Engineer: The target is a putative transmembrane anchor protein from Hyphomicrobiales, possibly just one domain of it: MQTTPQQGSSILDRIIREFGVSAAYAQDAMRTDEMSVTLQPGEATEIKLTMVKGAKATYVWTTVGGGVNYDMHADGNSGETTSYKKGRAEPTDSGEMEAAFDGKHGWFWRNRTGGAVTITLKTNGAYSDIKRVM

The starting design is an 84-residue minibinder: DLRLVGVDVVYNPERGVYYIYLIYVDRDGRQFIVFRFRFDGRRLRFLPTSAENRRLARDPALVERLRRLAYRLARSAAERYANV

Backbone model:
Amino acid sequence: MQTTPQQGSSILDRIIREFGVSAAYAQDAMRTDEMSVTLQPGEATEIKLTMVKGAKATYVWTTVGGGVNYDMHADGNSGETTSYKKGRAEPTDSGEMEAAFDGKHGWFWRNRTGGAVTITLKTNGAYSDIKRVM
Amino acid sequence: DLRLVGVDVVYNPERGVYYIYLIYVDRDGRQFIVFRFRFDGRRLRFLPTSAENRRLARDPALVERLRRLAYRLARSAAERYANV
Repeated sequence: MQTTPQQGSSILDRIIREFGVSAAYAQDAMRTDEMSVTLQPGEATEIKLTMVKGAKATYVWTTVGGGVNYDMHADGNSGETTSYKKGRAEPTDSGEMEAAFDGKHGWFWRNRTGGAVTITLKTNGAYSDIKRVM
Repeated sequence: DLRLVGVDVVYNPERGVYYIYLIYVDRDGRQFIVFRFRFDGRRLRFLPTSAENRRLARDPALVERLRRLAYRLARSAAERYANV
């Protein structure tokens, strides 16, 4: 077995977790989560929910310190990709995200202002995991 | 023979590269087979994870399908980082 320096065993752990849990996911298994990230000028971050096709999550994110550009998008387990919603220089967005396919669904934010911006994301819905991926 | 069951794109900010993982199961569903690529913004490189990985990668049609998918995912991620 050959690995890159720190990624091999954590990737295998992730694969096992994702397939063991998401395949058995029930409609009534609802989560509520909150995450905050501070971005310095020019920085980006991404938070993703693991969802099966047709699952729904409601969300709101807000900022302190300025607006952000964003792409609410998804990468599917079979290589699908989509963008649900985009915006530029926005202090907030909210809504309901319905997963178009099995995969990772979430938000990419970019701070193109000259100051620090703190984003707080709140989610509630049918997803098995939430993870900051950059 | 192999069925794609997952993808993952991971950015390493310290190295400025993306790692792309393509996760397959064999036809019997008995084991996961993971293909790993690295993308530095221009070139995509296959990084074998095992001897089985290298043996399977001797099939040029399979390699071409893997590379095409990995490249599309890597470019999408890099373009998002540049443009958003």

How does it sit?

Analyst: Binder V5, Y21, I23 and F32 cover a greasy helical patch formed by target I11, I15 and F19, while binder G6 pairs backbones with target N77. The binder's tail, R80 to V84, lies across the target's strands around F108. All structures and outcomes here are computed, with each effect judged from a predicted interface and nothing measured in a lab.

Engineer: Take V7L+V84Q. V7, in the first strand, grazes target G76, N77 and G79. V84 rests against target N69, Y70 and F108, its backbone hydrogen-bonding to N69 and R112.

Analyst: Predicted affinity falls sharply. The mutant has no reliable placement on the target. Glutamine may be too long and polar for valine's spot, though V7L could contribute.

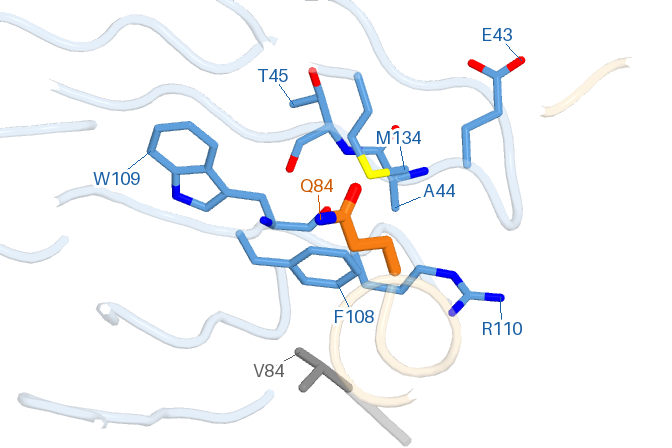
V84Q overlaid on the earlier pose near target A44, F108 and R110, with the old side chain gray, the new one orange and target residues blue. Dashes in these pictures mark polar contacts in a single prediction; the text follows the consensus of the predictions, so the two can differ.

Engineer: What about V5L+F32E+V84L? V5 and loop residue F32 both touch target F19, and V84 sits by target F108.

Analyst: That is predicted to be severely damaging. No dependable pose emerges. A carboxylate would be a poor partner for F19's ring, but either larger leucine might also fit badly.

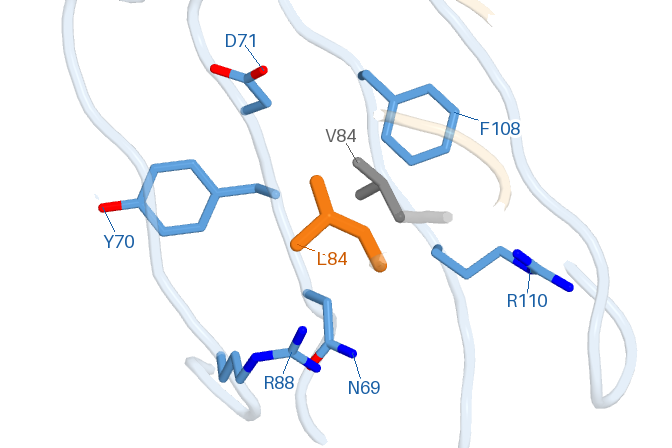
V84L near target N69, Y70 and F108.

Engineer: And L4Y+R80A+V84S? Besides V84's contacts, L4 touches target S78, and R80 lies against target D71, H73 and F108, salt-bridging D71 and hydrogen-bonding H73.

Analyst: They are predicted to destabilize the complex greatly, leaving its arrangement uncertain. Alanine cannot make arginine's side-chain bonds and serine offers less greasy surface than valine, so the tail plausibly loses its hold.

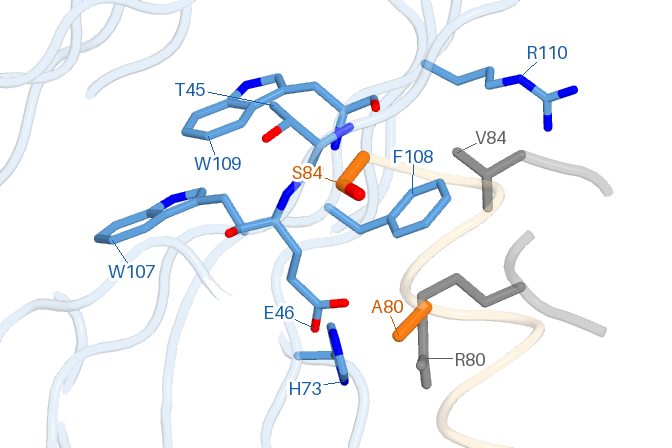
V84S and R80A overlaid on the earlier pose near target H73, F108 and R110.

Engineer: How does V10A+R36Y+V84I fare? Strand residue V10 has no lasting target contact, R36 brushes target T4, and V84 meets target N69, Y70 and F108.

Analyst: Predicted affinity drops steeply, and the pose is unresolved. Isoleucine adds only one carbon, so that spot may be tight, or the strand swaps may disturb the binder's fold.

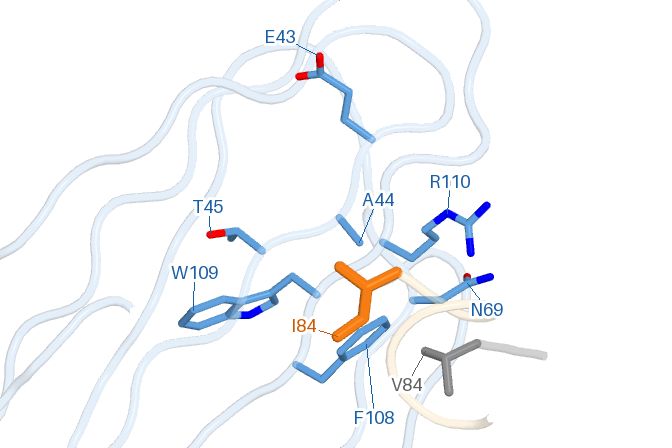
V84I overlaid on the earlier pose near target A44, N69 and F108.

Engineer: Consider P48Y+A82N+V84D. Loop residue P48 is off the interface, while the backbones of A82 and V84 hydrogen-bond to target R112.

Analyst: The set is predicted to be very damaging, with no trustworthy pose. Burying aspartate by target F108 and D71 could be costly. Every mutant so far changes V84, which suggests sensitivity there, but none changes it alone.

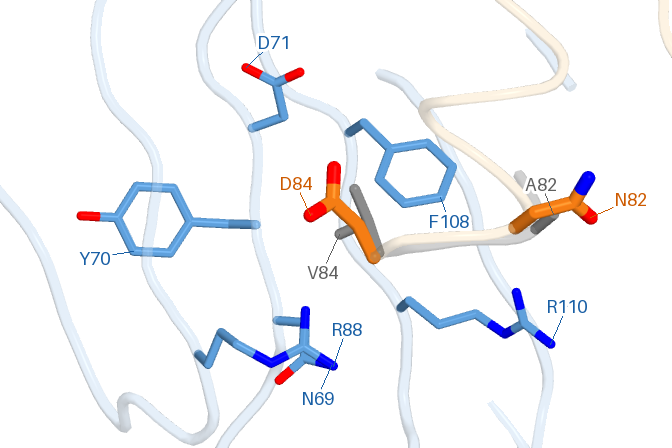
V84D and A82N near target N69, D71 and F108.

Engineer: What about D8E+V34I? Both are strand positions, and neither holds a contact with the target.

Analyst: The pair is predicted to be advantageous and becomes the current lead. E8 salt-bridges target R14 and K104 and touches I15, despite the like charge of target E18 nearby. I34 meets target L12 and I16, and binder Y81 gains contact with target R110. Each swap adds one carbon, apparently enough to reach across, though their shares are unknown.

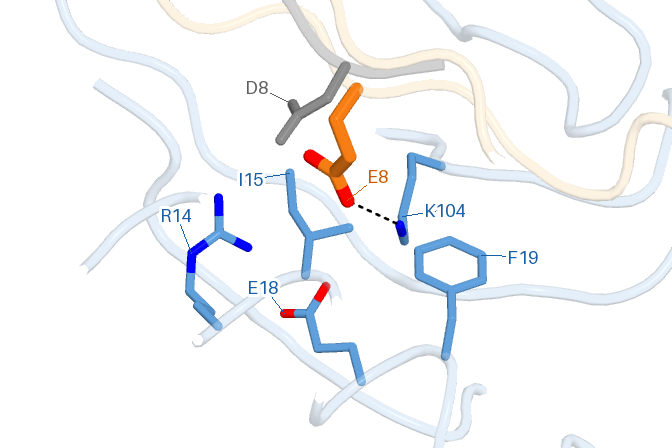
D8E among target R14, I15, E18 and K104.

Engineer: Now G6T+R36I. G6 makes the backbone hydrogen bond with target N77, and R36 skims target G8.

Analyst: Predicted affinity falls. T6 touches target I15 and N77 and hydrogen-bonds to N77 and K104, but binder E8 loses I15, and binder Y21 loses target L12 and I15. I36 only brushes target P5. A side chain in glycine's place may push the target helix from its other partners.

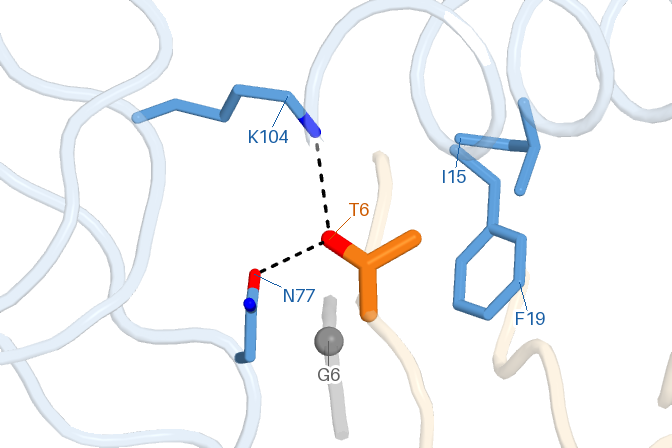
G6T beside target I15, N77 and K104.

Engineer: And F32P+Y71R+S76D? F32 contacts target F19 and G20, while Y71 and S76, in the second helix, have no regular partner.

Analyst: These are predicted to stabilize the complex, so they join the current lead. P32 keeps F19, R71 makes no contact, and D76 sits near target D75, a like charge. The contacts don't explain the gain, although proline might stiffen the loop.

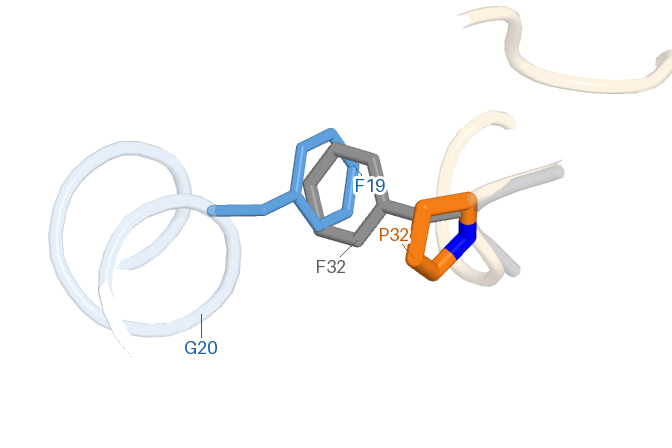
F32P next to target F19 and G20.

Engineer: Take P32F+T49L+V63R. P32 touches target F19, loop residue T49 touches target L12, and helix residue V63 is off the interface.

Analyst: Here predicted affinity falls a long way. F32 and L49 keep the same partners and R63 finds none, while binder E8 loses its salt bridge to target R14. That hints at a shifted fit, but no single swap can be blamed.

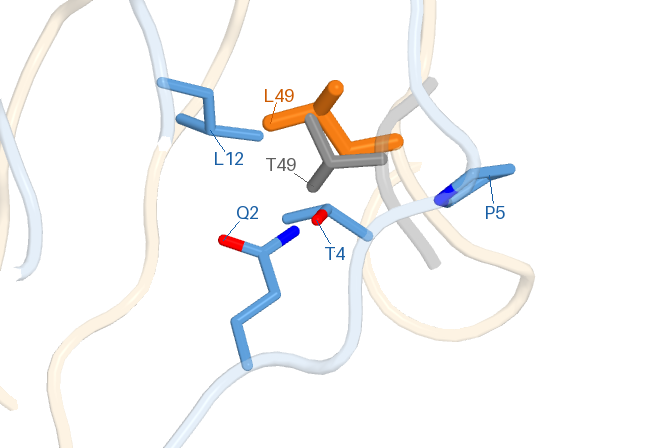
T49L near target T4, P5 and L12.

Engineer: What of Y18F+V63R+E64R? Y18 is in the second strand, the others in the second helix, and none engages the target.

Analyst: The trio is predicted to be advantageous and enters the current lead. The new residues also stay off the target, while binder P32 gains target I16. The effect is probably indirect, through fold or overall charge. V63R appeared in the previous mutant too, so its companions evidently matter.

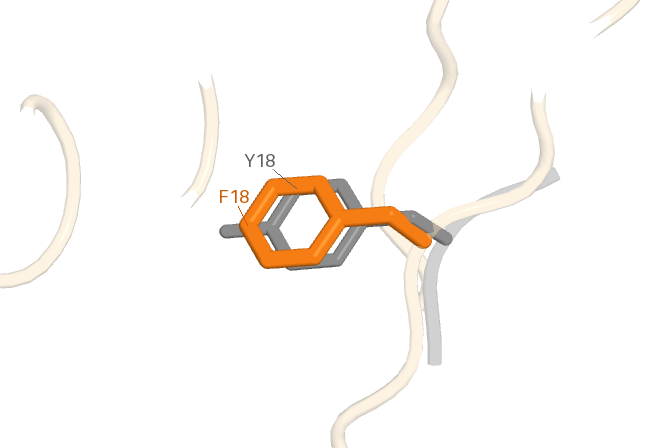
Y18F, with no target residue close enough to draw.

Engineer: How about I20V+T49E+A82E? Strand residue I20 has no target partner, T49 touches target L12, and A82's backbone bonds to target R112.

Analyst: They are predicted to be tolerated, with about no change, and the current lead stays. E49 keeps L12, and E82 keeps the backbone bond, which needs no particular side chain. Binder V25 replaces binder I23 against target F19, and binder P32 loses target I16.

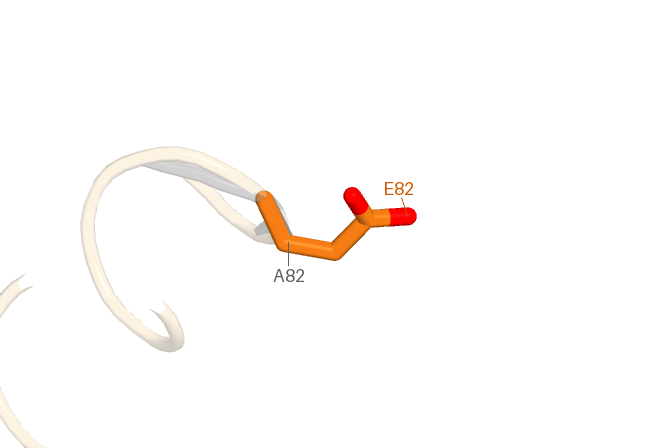
A82E, with no target residue within drawing range.

Engineer: Then V5M+E8D. V5 leans on target F19. In the current lead, E8 touches target I15, lies near E18, and salt-bridges K104 and K131.

Analyst: This is predicted to destabilize the complex. D8 keeps I15 and K104 but loses K131, probably for lack of reach. M5 leaves F19 and just grazes target N77. Binder V25 picks up F19, and binder Y81 loses target A44. Either swap could be responsible.

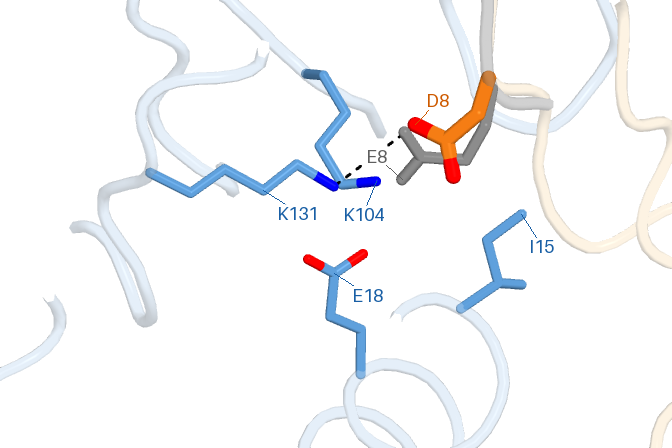
E8D with target I15, E18, K104 and K131.

Engineer: And V7M+R45K+L47F? V7 lightly contacts target D75, G76, N77 and G79, while R45 in the fourth strand and L47 beyond it are off the interface.

Analyst: Predicted affinity declines. M7 presses against D75, G76 and G79, and the other two remain uninvolved. Binder E8 loses target K104, P32 loses target I16, and V25 replaces I23 at target F19. Extra bulk may nudge the binder's sheet out of position.

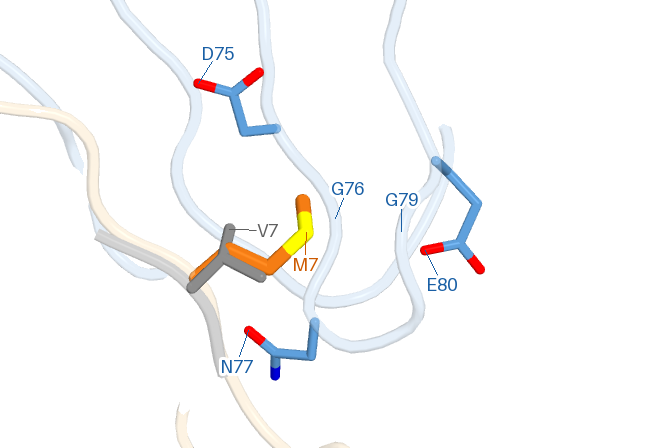
V7M alongside target D75, G76, N77 and G79.

Engineer: Consider E8N+Y11I+R72S. E8 bridges to target K104 and K131, strand residue Y11 touches target M134, and helix residue R72 hydrogen-bonds to the backbone of target G79.

Analyst: That is predicted to be highly damaging, and the binder has no credible placement. Asparagine lacks the charge, isoleucine the ring and serine the reach, so several attachments probably weaken together.

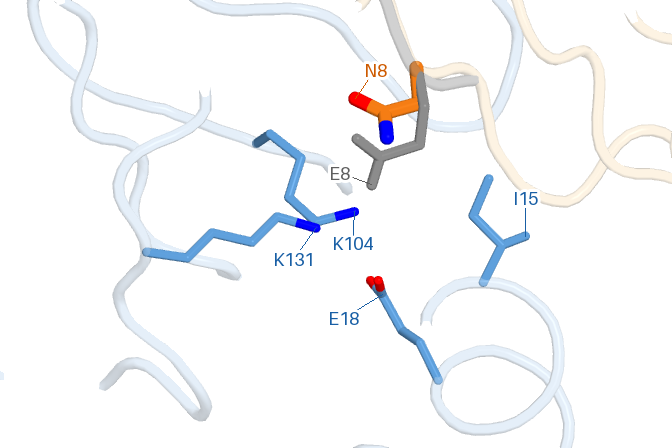
E8N overlaid on the earlier pose near target I15, K104 and K131.

Engineer: What about I34V+R72K+R80H? I34 covers target L12, I15 and I16, R72 bonds to target G79, and R80 engages target D71, H73 and F108.

Analyst: Predicted affinity plunges, with no convincing pose. The swaps look conservative, yet valine is smaller, lysine has fewer hydrogen-bond donors, and histidine is short and mostly neutral, a poor substitute opposite D71. Any of these could matter.

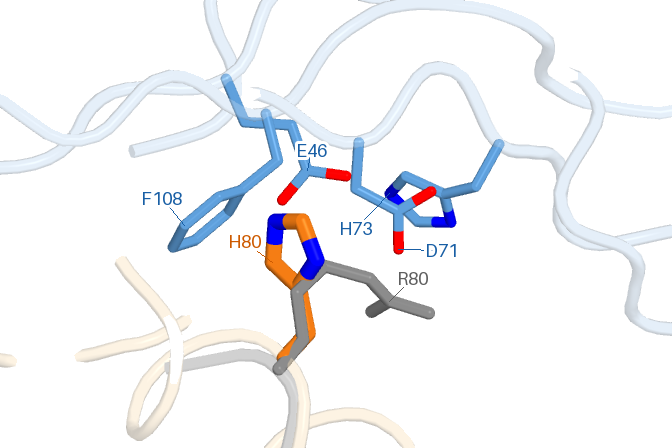
R80H overlaid on the earlier pose near target D71, H73 and F108.

Engineer: Take V7I+E8L+R15K. V7 skirts the target stretch from D75 to G79, E8 meets target I15, K104 and K131, and loop residue R15 has no partner.

Analyst: These are predicted to be damaging. I7 contacts target D75, K15 stays free, and binder I34 loses target I16. L8 keeps I15 but cannot form salt bridges, suggesting that greasy contact alone is insufficient there.

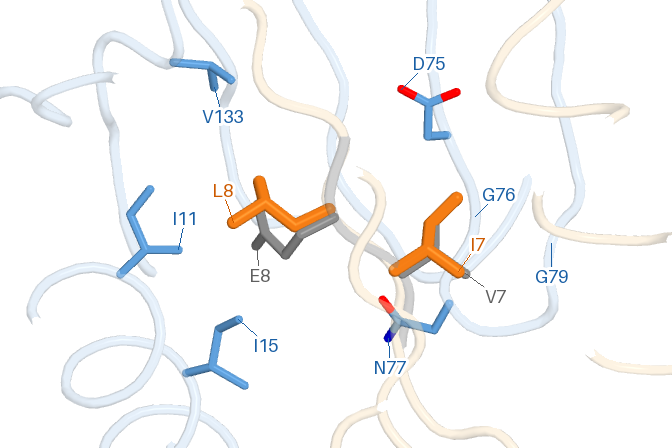
E8L and V7I near target I15, D75 and N77.

Engineer: And R54M+Y81E+V84T? R54, in the first helix, is off the interface. Y81 lies against target A44, F108 and M134, its backbone bonding to R110. V84 touches target N69, Y70 and F108, bonding to N69 and R112.

Analyst: They are predicted to destabilize the complex. E81 keeps its backbone bond and adds a salt bridge to R110, but gives up the ring's contacts, apparently a poor trade. T84, shaped like valine, keeps its packing and the R112 bond but loses the N69 bond. Binder A82 loses R112, binder D76 gains target T81, and M54 touches nothing on the target.

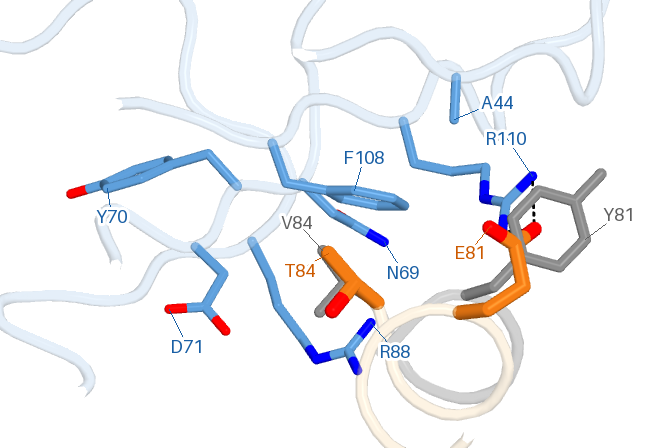
V84T and Y81E near target A44, N69, F108 and R110.

Engineer: How about E8V+F46Y+L73V? E8 holds target I15, K104 and K131, strand residue F46 has no target partner, and helix residue L73 brushes target D75, G79 and T81.

Analyst: There is a large fall in predicted affinity. V8 touches target I15 and F19, but the salt bridges are gone, and neither Y46 nor V73 engages the target. Lost charge pairing is a likely cause, and the other swaps may disturb the binder's own packing.

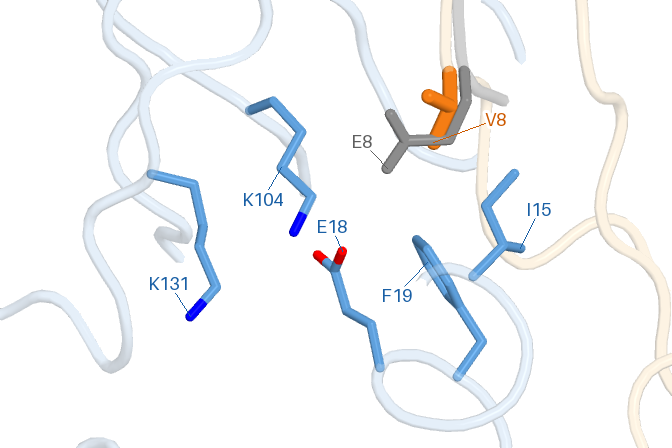
E8V beside target I15, F19, K104 and K131.

Engineer: And R15T+Y21V+R45L? Y21, in the second strand, spans target I11, L12 and I15, while R15 and R45 are off the interface.

Analyst: Predicted affinity goes down. None of the new residues holds the target. Binder E8 also loses target K131, I34 loses target I15, and T49 loses target L12. Valine seems too short to replace the ring, which may seat the target helix for its neighbours.

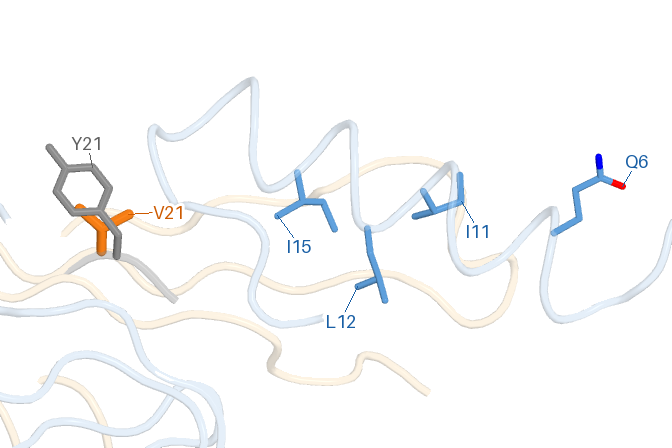
Y21V opposite target I11, L12 and I15.

Engineer: Which design comes out best overall?

Analyst: The one carrying D8E+Y18F+F32P+V34I+V63R+E64R+Y71R+S76D, with a confidently modelled interface and predicted affinity far above the start: DLRLVGVEVVYNPERGVFYIYLIYVDRDGRQPIIFRFRFDGRRLRFLPTSAENRRLARDPALRRRLRRLARRLARDAAERYANV

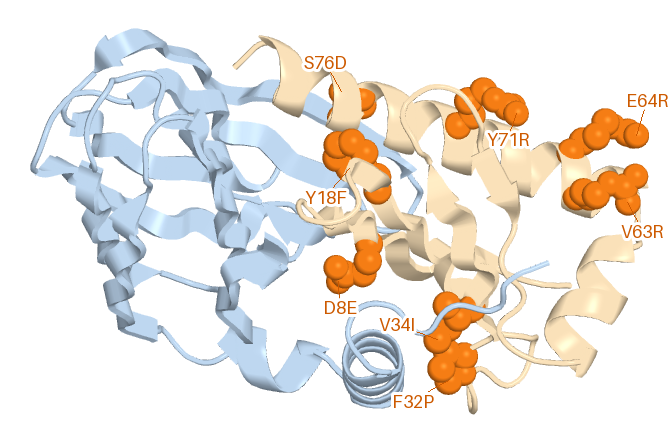
The final complex, with the target pale blue, the binder pale orange, and side chains that differ from the start as orange spheres.

Engineer: So what does this target want from a binder?

Analyst: The predictions favor hydrophobic cover for target I11, L12, I15, I16 and F19, supplied by binder V5, Y21, I23, P32 and I34. Beside that patch, they favor a long acidic side chain at binder position 8 to reach target K104 and K131, and glycine at 6 against target N77.

On the other side, they favor binder R72 for target G79, R80 for target D71 and H73, and an aromatic Y81 and compact V84 around target F108, with the tail's backbone free to bond to target N69, R88, R110 and R112.

They argue against shortening or neutralizing E8, adding bulk at 6 or 7, shrinking Y21, and replacing R72, R80, Y81 or V84, whereas binder positions 49 and 82 appear to accept glutamate. Since the swaps all come in groups, each single-position preference remains an inference.